Q: What surface of the target does this binder cover?

A: The target is a hydrogenase expression/formation protein from Legionella. The 90-residue minibinder lays its sheet and loops across several target loops and the neighbouring helices, where aromatic side chains lie among charged ones. Every structure and outcome here is a computed prediction, with nothing measured in a lab.

Q: Here is the target sequence: MNDIRVLGIGSPFGDDQVGWHVVNLLKQQIGPDSGQLLITACDRPGTRILELMRSADKVFLIDAVMTGAPAGTLHYLKNEEIISFTNGLSTHGIGIIDAIEIGKALNELPKQIILYGIEIENVSKDFKLSKTLRRSIEETVDGLVKEIHDLLKIPK

And the starting binder: LSEEEWEKPKELKLKENVYAYLGGMEDIFTGEKYVAAAVVYEDPNIPGSIEREINVVAKTLEEAIKELLEKVKAEDLEVYEKAKAVLEKQ

Here is the predicted structure of the unmutated complex.
């Protein structure tokens, strides 16, 4: 496993920041990027997410979701589960879900994709994250640290 | 950024259904402050919607505006020209 990418997807608007807070905290805990690991925040890339994932061995996607579950609910979805989970979800324009479907149809997806979906409720035109998401962000980062250390075989 | 811009992002109209936003953003774990900037395209049939957006986060207002304009120029030259005229006055 030589090319691992963590892509925090978000925007400045309300709880849509959550993916960015995850990757910022993750970077503080794991340290700087390496030749094997890229951790980056993304705006809403649409189909450009396929370019960001190209040739990676494993990609972790961190994104806000709105499924009707309580805010702060964590979803962990592998590969095909991402497509099944997102059927019937509404997004603005071409979201990462549509991009993953296109990538599957074109046989351009990495073999291993994990979605950490964080349930949100506030999508307002302010630039403030709900403080109630703090625990969900911490839990997501803890999971990512564990998985990344196992993949890179970093002694603790 | 002013205190008002920290409480609520500044909204600047670029053209019909296209707006720029500038404001402060904070890392909830460290308290570190950033400037966020965005260009938002609304669906003309759904006022207030976010049909498409381009956004950046930077340490300073000047950096945020510069980075946003570079991204907008790559995607939409007409909106870039309007955004440049409006945002470089900030």
């Amino acid at each position: 496993m030589n090319d691992i990418r963590v892509l925090g997807i978000g925007s400045p608007f309300g709880d849509d920041q959550v993916g960015w807070h995850v990757v910022n905290l993750l970077k503080q805990q794991i340290g700087p990027d390496s030749g094997q690991l890229l951790i980056t925040a993304c705006d809403r890339p649409g189909t450009r997410i396929l370019e960001l994932m190209r040739s990676a061995d494993k990609v972790f996607l961190i994104d806000a979701v709105m499924t009707g579950a309580p805010a702060g609910t964590l979803h962990y979805l592998k590969n095909e589960e991402i497509i099944s989970f997102t059927n019937g979800l509404s997004t603005h324009g071409i979201g990462i879900i549509d991009a993953i479907e296109i990538g599957k149809a074109l046989n351009e997806l990495p073999k291993q994709i994990i979605l950490y979906g964080i349930e949100i409720e506030n999508v307002s035109k302010d630039f403030k994250l709900s403080k109630t998401l703090r625990r969900s962000i911490e839990e997501t980062v803890d999971g990512l640290v564990k998985e990344i250390h196992d993949l890179l075989k970093i002694p603790k | 950024l002013s205190e008002e811009e920290w409480e609520k992002p500044k909204e600047l109209k670029l053209k019909e259904n296209v707006y720029a936003y500038l404001g402060g953003m904070e890392d909830i774990f460290t308290g570190e402050k950033y400037v966020a900037a965005a260009v938002v395209y609304e669906d003309p049939n759904i006022p207030g919607s976010i049909e498409r957006e381009i956004n950046v986060v930077a340490k300073t207002l000047e950096e945020a505006i510069k980075e946003l304009l570079e991204k907008v120029k790559a995607e939409d030259l007409e909106v870039y020209e309007k955004a440049k005229a409006v945002l470089e006055k900030q």

Each round mutates the binder's running best. Would you expect aspartate in place of Val57 to destabilise the complex?

A: Yes, it is likely much less stable. Val57, on the binder's fourth strand, rests against target Trp20. With aspartate, no reliable binding arrangement emerges, perhaps because a charge is costly to bury against that ring. The starting design remains the running best.

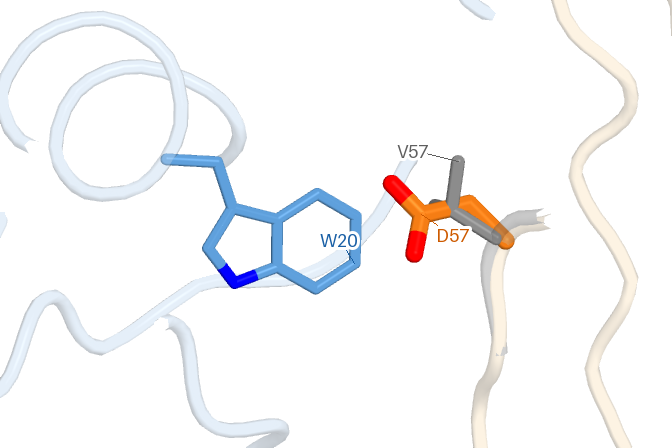
Aspartate in place of Val57 is overlaid on the earlier pose near target Trp20, with the old side chain gray, the new orange and the target blue. In every panel, a dashed line is a polar contact in that particular model; the text follows the consensus of the predictions, so the two can differ.

Q: Should I prioritize glutamine in place of Met25 with asparagine in place of Asp27?

A: No, predicted binding falls sharply. Met25, on the second strand, nestles against target Pro12, Gln17 and Trp20. Glutamine hydrogen-bonds to Gln17 and the Pro12 backbone but loses that packing. Position 27 stays peripheral, so losing methionine is the likelier cause.

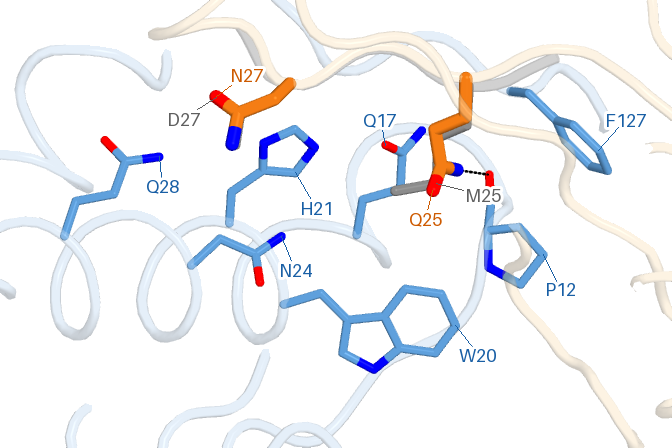
Glutamine in place of Met25 and asparagine in place of Asp27 appear with target Pro12, Gln17, Trp20 and Asn24.

Q: Would you expect glycine in place of Met25 to help the binder engage?

A: No, it should hinder engagement greatly. Glycine merely grazes target Phe127, and binder Ile28 trades target His21 for Lys131. Binder Tyr34 gains a hydrogen bond to target Gln17, apparently a poor substitute for methionine's nonpolar bulk.

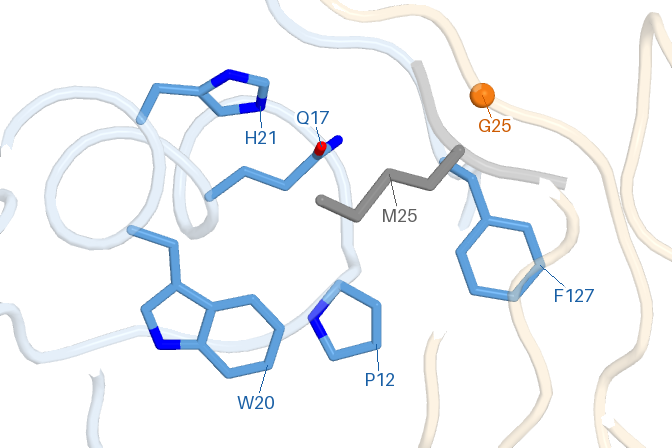
Glycine in place of Met25 is shown with target Pro12, Gln17 and Trp20.

Q: With leucine in place of both Glu26 and Ile50, is binding stronger or weaker?

A: Neither; it is predicted to be about equal. Position 26 only brushes target His21 either way. Binder loop residue 50 keeps target Phe13 and swaps Lys125 for His92, while binder Glu53 loses its salt bridge to target Arg44. Neither mutation is kept.

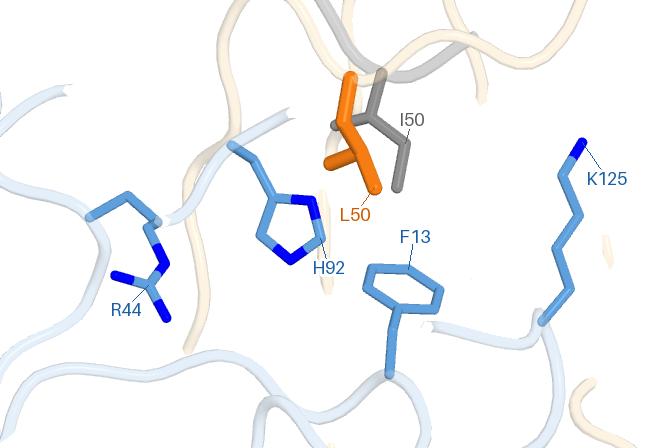
Leucine in place of Ile50 appears with target Phe13, His92 and Lys125.

Q: Will tryptophan in place of Pro9 and glutamate in place of Gly48 let the binder engage more strongly?

A: No, less strongly in the prediction. Both sit in binder loops. Pro9 lies against target Lys125, Asp126 and Phe127; tryptophan adds a hydrogen bond to the Lys125 backbone but loses Phe127. Position 48 keeps its backbone bond to Lys125. The lost aromatic contact may matter, though either mutation could be responsible.

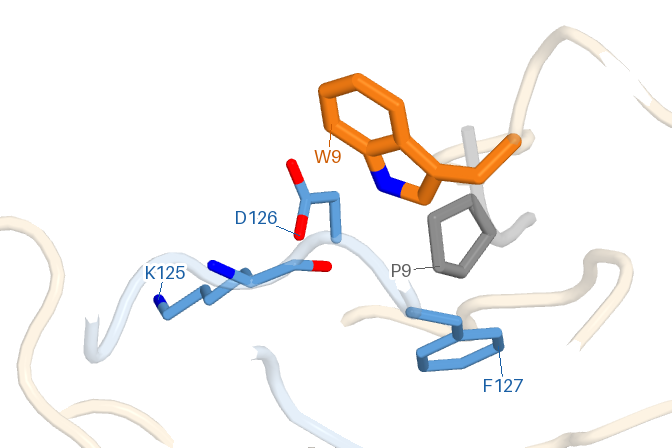
Tryptophan in place of Pro9 is drawn with target Lys125, Asp126 and Phe127.

Q: Would tyrosine in place of Pro9 and glutamine in place of Phe29 destabilise the complex?

A: Yes, probably severely. The variant cannot be placed with confidence, so its contacts are unknown. Phe29 reaches from a binder loop to Leu25, Arg134, Ile137 and Glu138 on the target's helices. Polar glutamine may fill that site poorly, and losing Pro9 may also contribute.

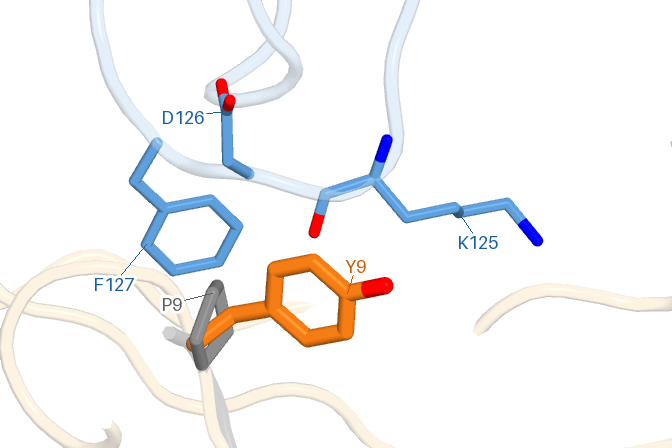
Tyrosine in place of Pro9 is overlaid on the earlier pose beside target Lys125, Asp126 and Phe127.

Q: Should I prioritize isoleucine in place of Gly24 with threonine in place of Met25?

A: No, computed binding drops steeply. Position 24 still only skims target Phe127. Threonine hydrogen-bonds to target Gln17 and the Phe127 backbone, but methionine's packing disappears, as do contacts from binder Ile28, Gly48 and Glu53. Again, polar bonds seem unable to replace a long nonpolar side chain.

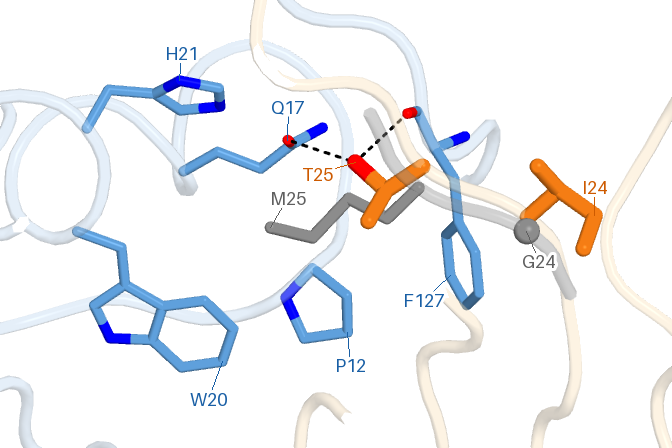
Isoleucine in place of Gly24 and threonine in place of Met25 appear with target Gln17, Trp20 and Phe127.

Q: Would leucine in place of Ile50 help on its own?

A: No, modelled engagement seems unaffected. Isoleucine's packing against target Phe13 and Lys125 gives way to glancing contact with His92 and Lys125. Binder Gly48's hydrogen bond and Glu53's salt bridge also go, suggesting this edge tolerates some loosening. Ile50 stays.

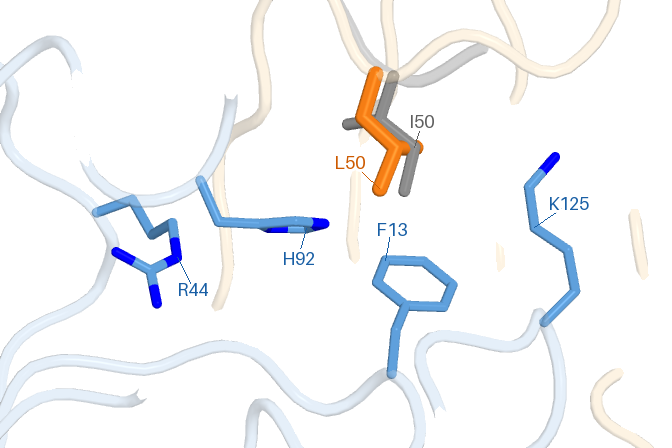
Leucine in place of Ile50 is shown with target Phe13, Arg44, His92 and Lys125.

Q: Pick the word for phenylalanine in place of Ala38: stronger or weaker?

A: Weaker, by a wide predicted margin. Ala38, on the third strand, touches target Phe13. The ring also reaches target Pro12 and Phe127, but binder Gly48 and Ile50 lose hold of target Lys125. It may act as a wedge where only a small side chain fits.

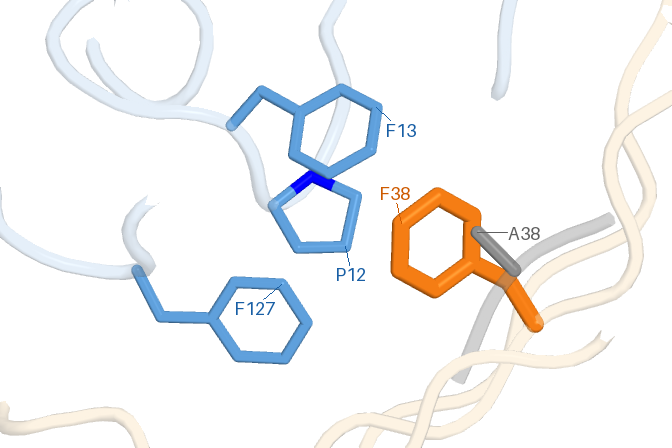
Phenylalanine in place of Ala38 appears among target Pro12, Phe13 and Phe127.

Q: Will aspartate in place of both Gly23 and Glu53 strengthen engagement?

A: No, it is expected to weaken. Binder Asp23, on the second strand, contacts target Phe127 and pairs with Lys128, but approaches negatively charged Asp126. Binder Asp53 keeps the salt bridge to target Arg44 and meets Phe13. The binder shifts, and its Met25 loses target Pro12 and Gln17, which may outweigh the gains.

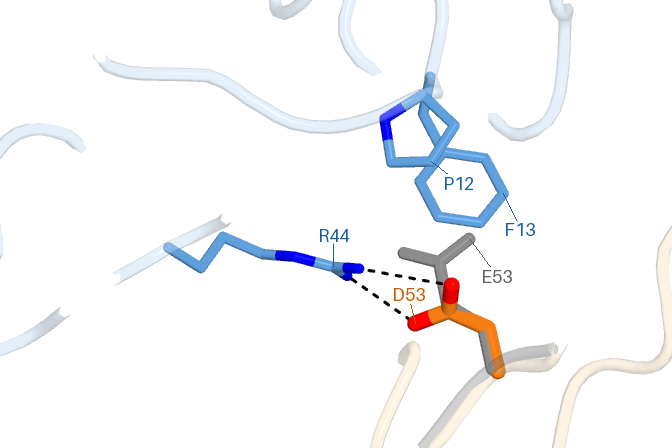
Aspartate in place of Glu53 appears with target Pro12, Phe13 and Arg44, the old binder overlaid on the new pose.

Q: Would aspartate in place of Glu53 alone destabilise the complex?

A: No, the complex is likely stabilised, and this becomes the running best. On the fourth strand, Glu53 pairs with target Arg44 but lies near target Asp16. The shorter aspartate settles against target Phe13, without the salt bridge in this prediction. Less charge repulsion may explain the gain, which also implicates Asp23 in the previous round's loss.

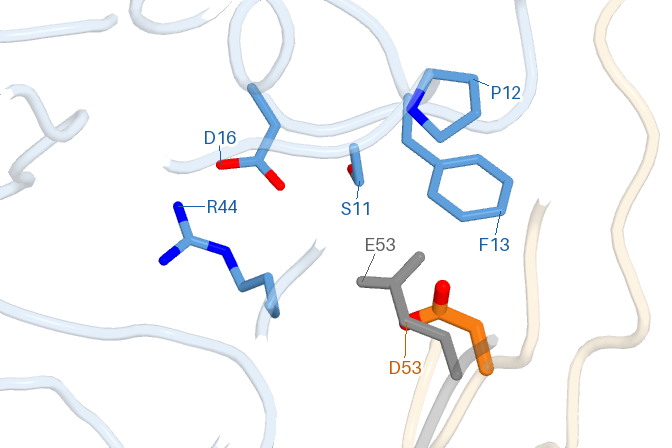
Aspartate in place of Glu53 is drawn with target Phe13, Asp16 and Arg44.

Q: Should I prioritize valine in place of Ala36 with phenylalanine in place of Asn55?

A: Yes, predicted binding rises, and both carry forward. Valine, on the third strand, keeps alanine's contacts with target Pro12 and Phe127. On the fourth, Asn55 touches target Pro12, whereas phenylalanine also spans Ser11, Trp20 and Asp43. Binder Tyr21 gains target Phe127 too. Fuller nonpolar packing probably helps, though the credit cannot be divided.

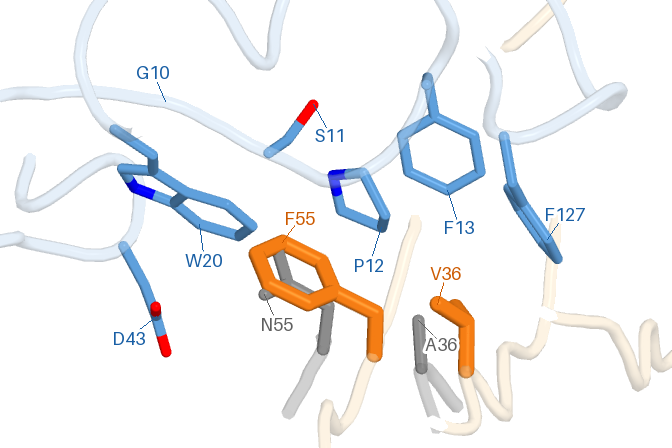
Valine in place of Ala36 and phenylalanine in place of Asn55 appear with target Pro12, Trp20, Asp43 and Phe127.

Q: Would leucine in place of Ile28 and glutamate in place of Asp53 help?

A: No, predicted engagement is about the same, so neither is kept. In its loop, leucine still lies against target Leu129 and Arg134, while its backbone hydrogen bond moves from Arg134 to His21. Either acid at 53 now touches target Phe13 and pairs with Arg44, so aspartate's earlier advantage may depend on its surroundings.

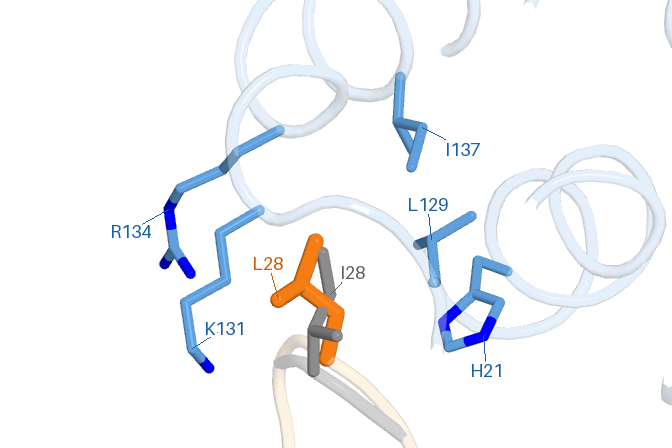
Leucine in place of Ile28 is shown with target His21, Leu129 and Arg134.

Q: Is binding stronger or weaker with arginine in place of Phe55?

A: Weaker, as modelled. Arginine touches target Pro12 and Phe13 and forms a salt bridge with Asp43, but gives up Ser11 and Trp20. Bridges from binder Lys71 to target Asp43 and binder Asp53 to target Arg44 vanish. The new charge seems to displace existing pairs while sacrificing the ring's packing.

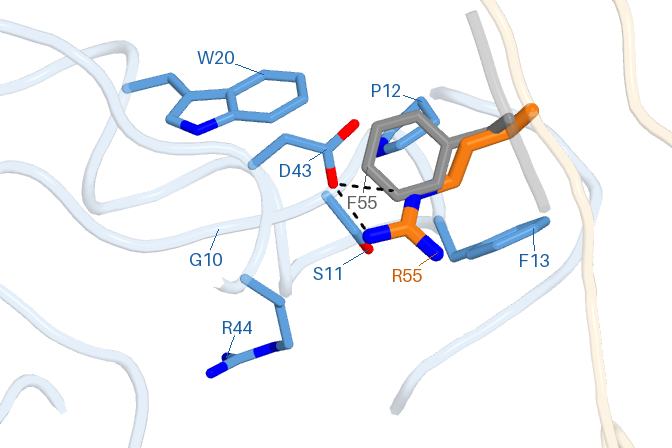
Arginine in place of Phe55 appears with target Pro12, Trp20, Asp43 and Arg44.

Q: Will threonine in place of Asp27 let the binder engage more strongly?

A: No, about as strongly in the prediction, so it is set aside. Asp27, on the second strand, hardly reaches target His21 and Asn24. Threonine meets Asn24, and binder Ile28 and Thr30 gain hydrogen bonds to His21 and Asn24 respectively. Binder Met25 loses target Pro12, possibly offsetting this.

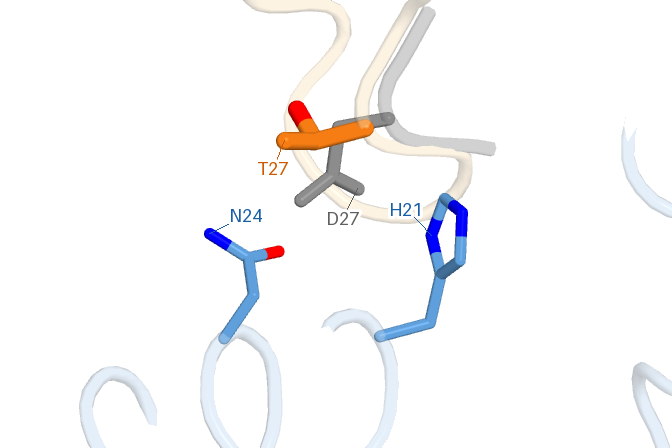
Threonine in place of Asp27 is drawn beside target His21 and Asn24.

Q: Would arginine in place of Glu7 and tyrosine in place of Asp27 destabilise the complex?

A: No, it is likely stabilised, and both are kept. Arginine, in the first helix, loses the salt bridge to target Lys128 but retains the backbone hydrogen bond. Tyrosine covers target Trp20, His21 and Asn24. The neighbouring changes seen with threonine recur, and binder Glu32 also bonds to Asn24. The ring's broader reach is a plausible cause, though neither mutation is tested alone.

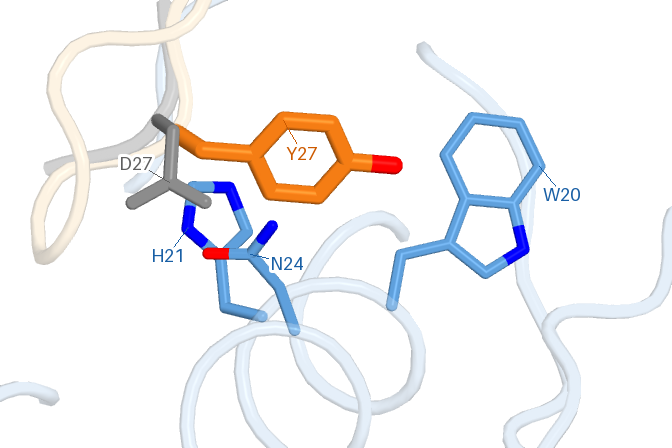
Tyrosine in place of Asp27 appears with target Trp20, His21 and Asn24.

Q: Which design is best overall?

A: The one carrying Arg7, Tyr27, Val36, Asp53 and Phe55. Its interface is confidently modelled, and its predicted binding is far better than the starting design's.

Its sequence is: LSEEEWRKPKELKLKENVYAYLGGMEYIFTGEKYVVAAVVYEDPNIPGSIERDIFVVAKTLEEAIKELLEKVKAEDLEVYEKAKAVLEKQ

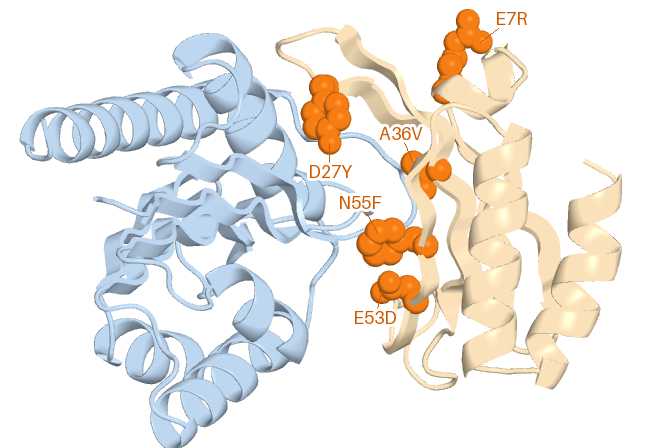
The whole complex shows the target in pale blue, the binder in pale orange and the mutated side chains as orange spheres.

Q: What does this target want from a binder?

A: The predictions favor nonpolar cover over target Pro12, Phe13, Trp20 and Phe127. On the binder, that means long, flexible methionine at 25, valine at 57, a small residue at 38, and an aromatic ring at 55 alongside valine at 36. Against the target's helices, they favor isoleucine or leucine at 28 and, judging from paired mutations, rings at 27 and 29. Binder Pro9 seems worth retaining, an acid at 53 suits target Arg44, and position 50 accepts leucine as well as isoleucine.

They disfavor polar or tiny residues at 25, aspartate at 57 and probably 23, arginine at 55, and bulk at 38. Here, a new hydrogen bond or salt bridge is not expected to repay the loss of central packing.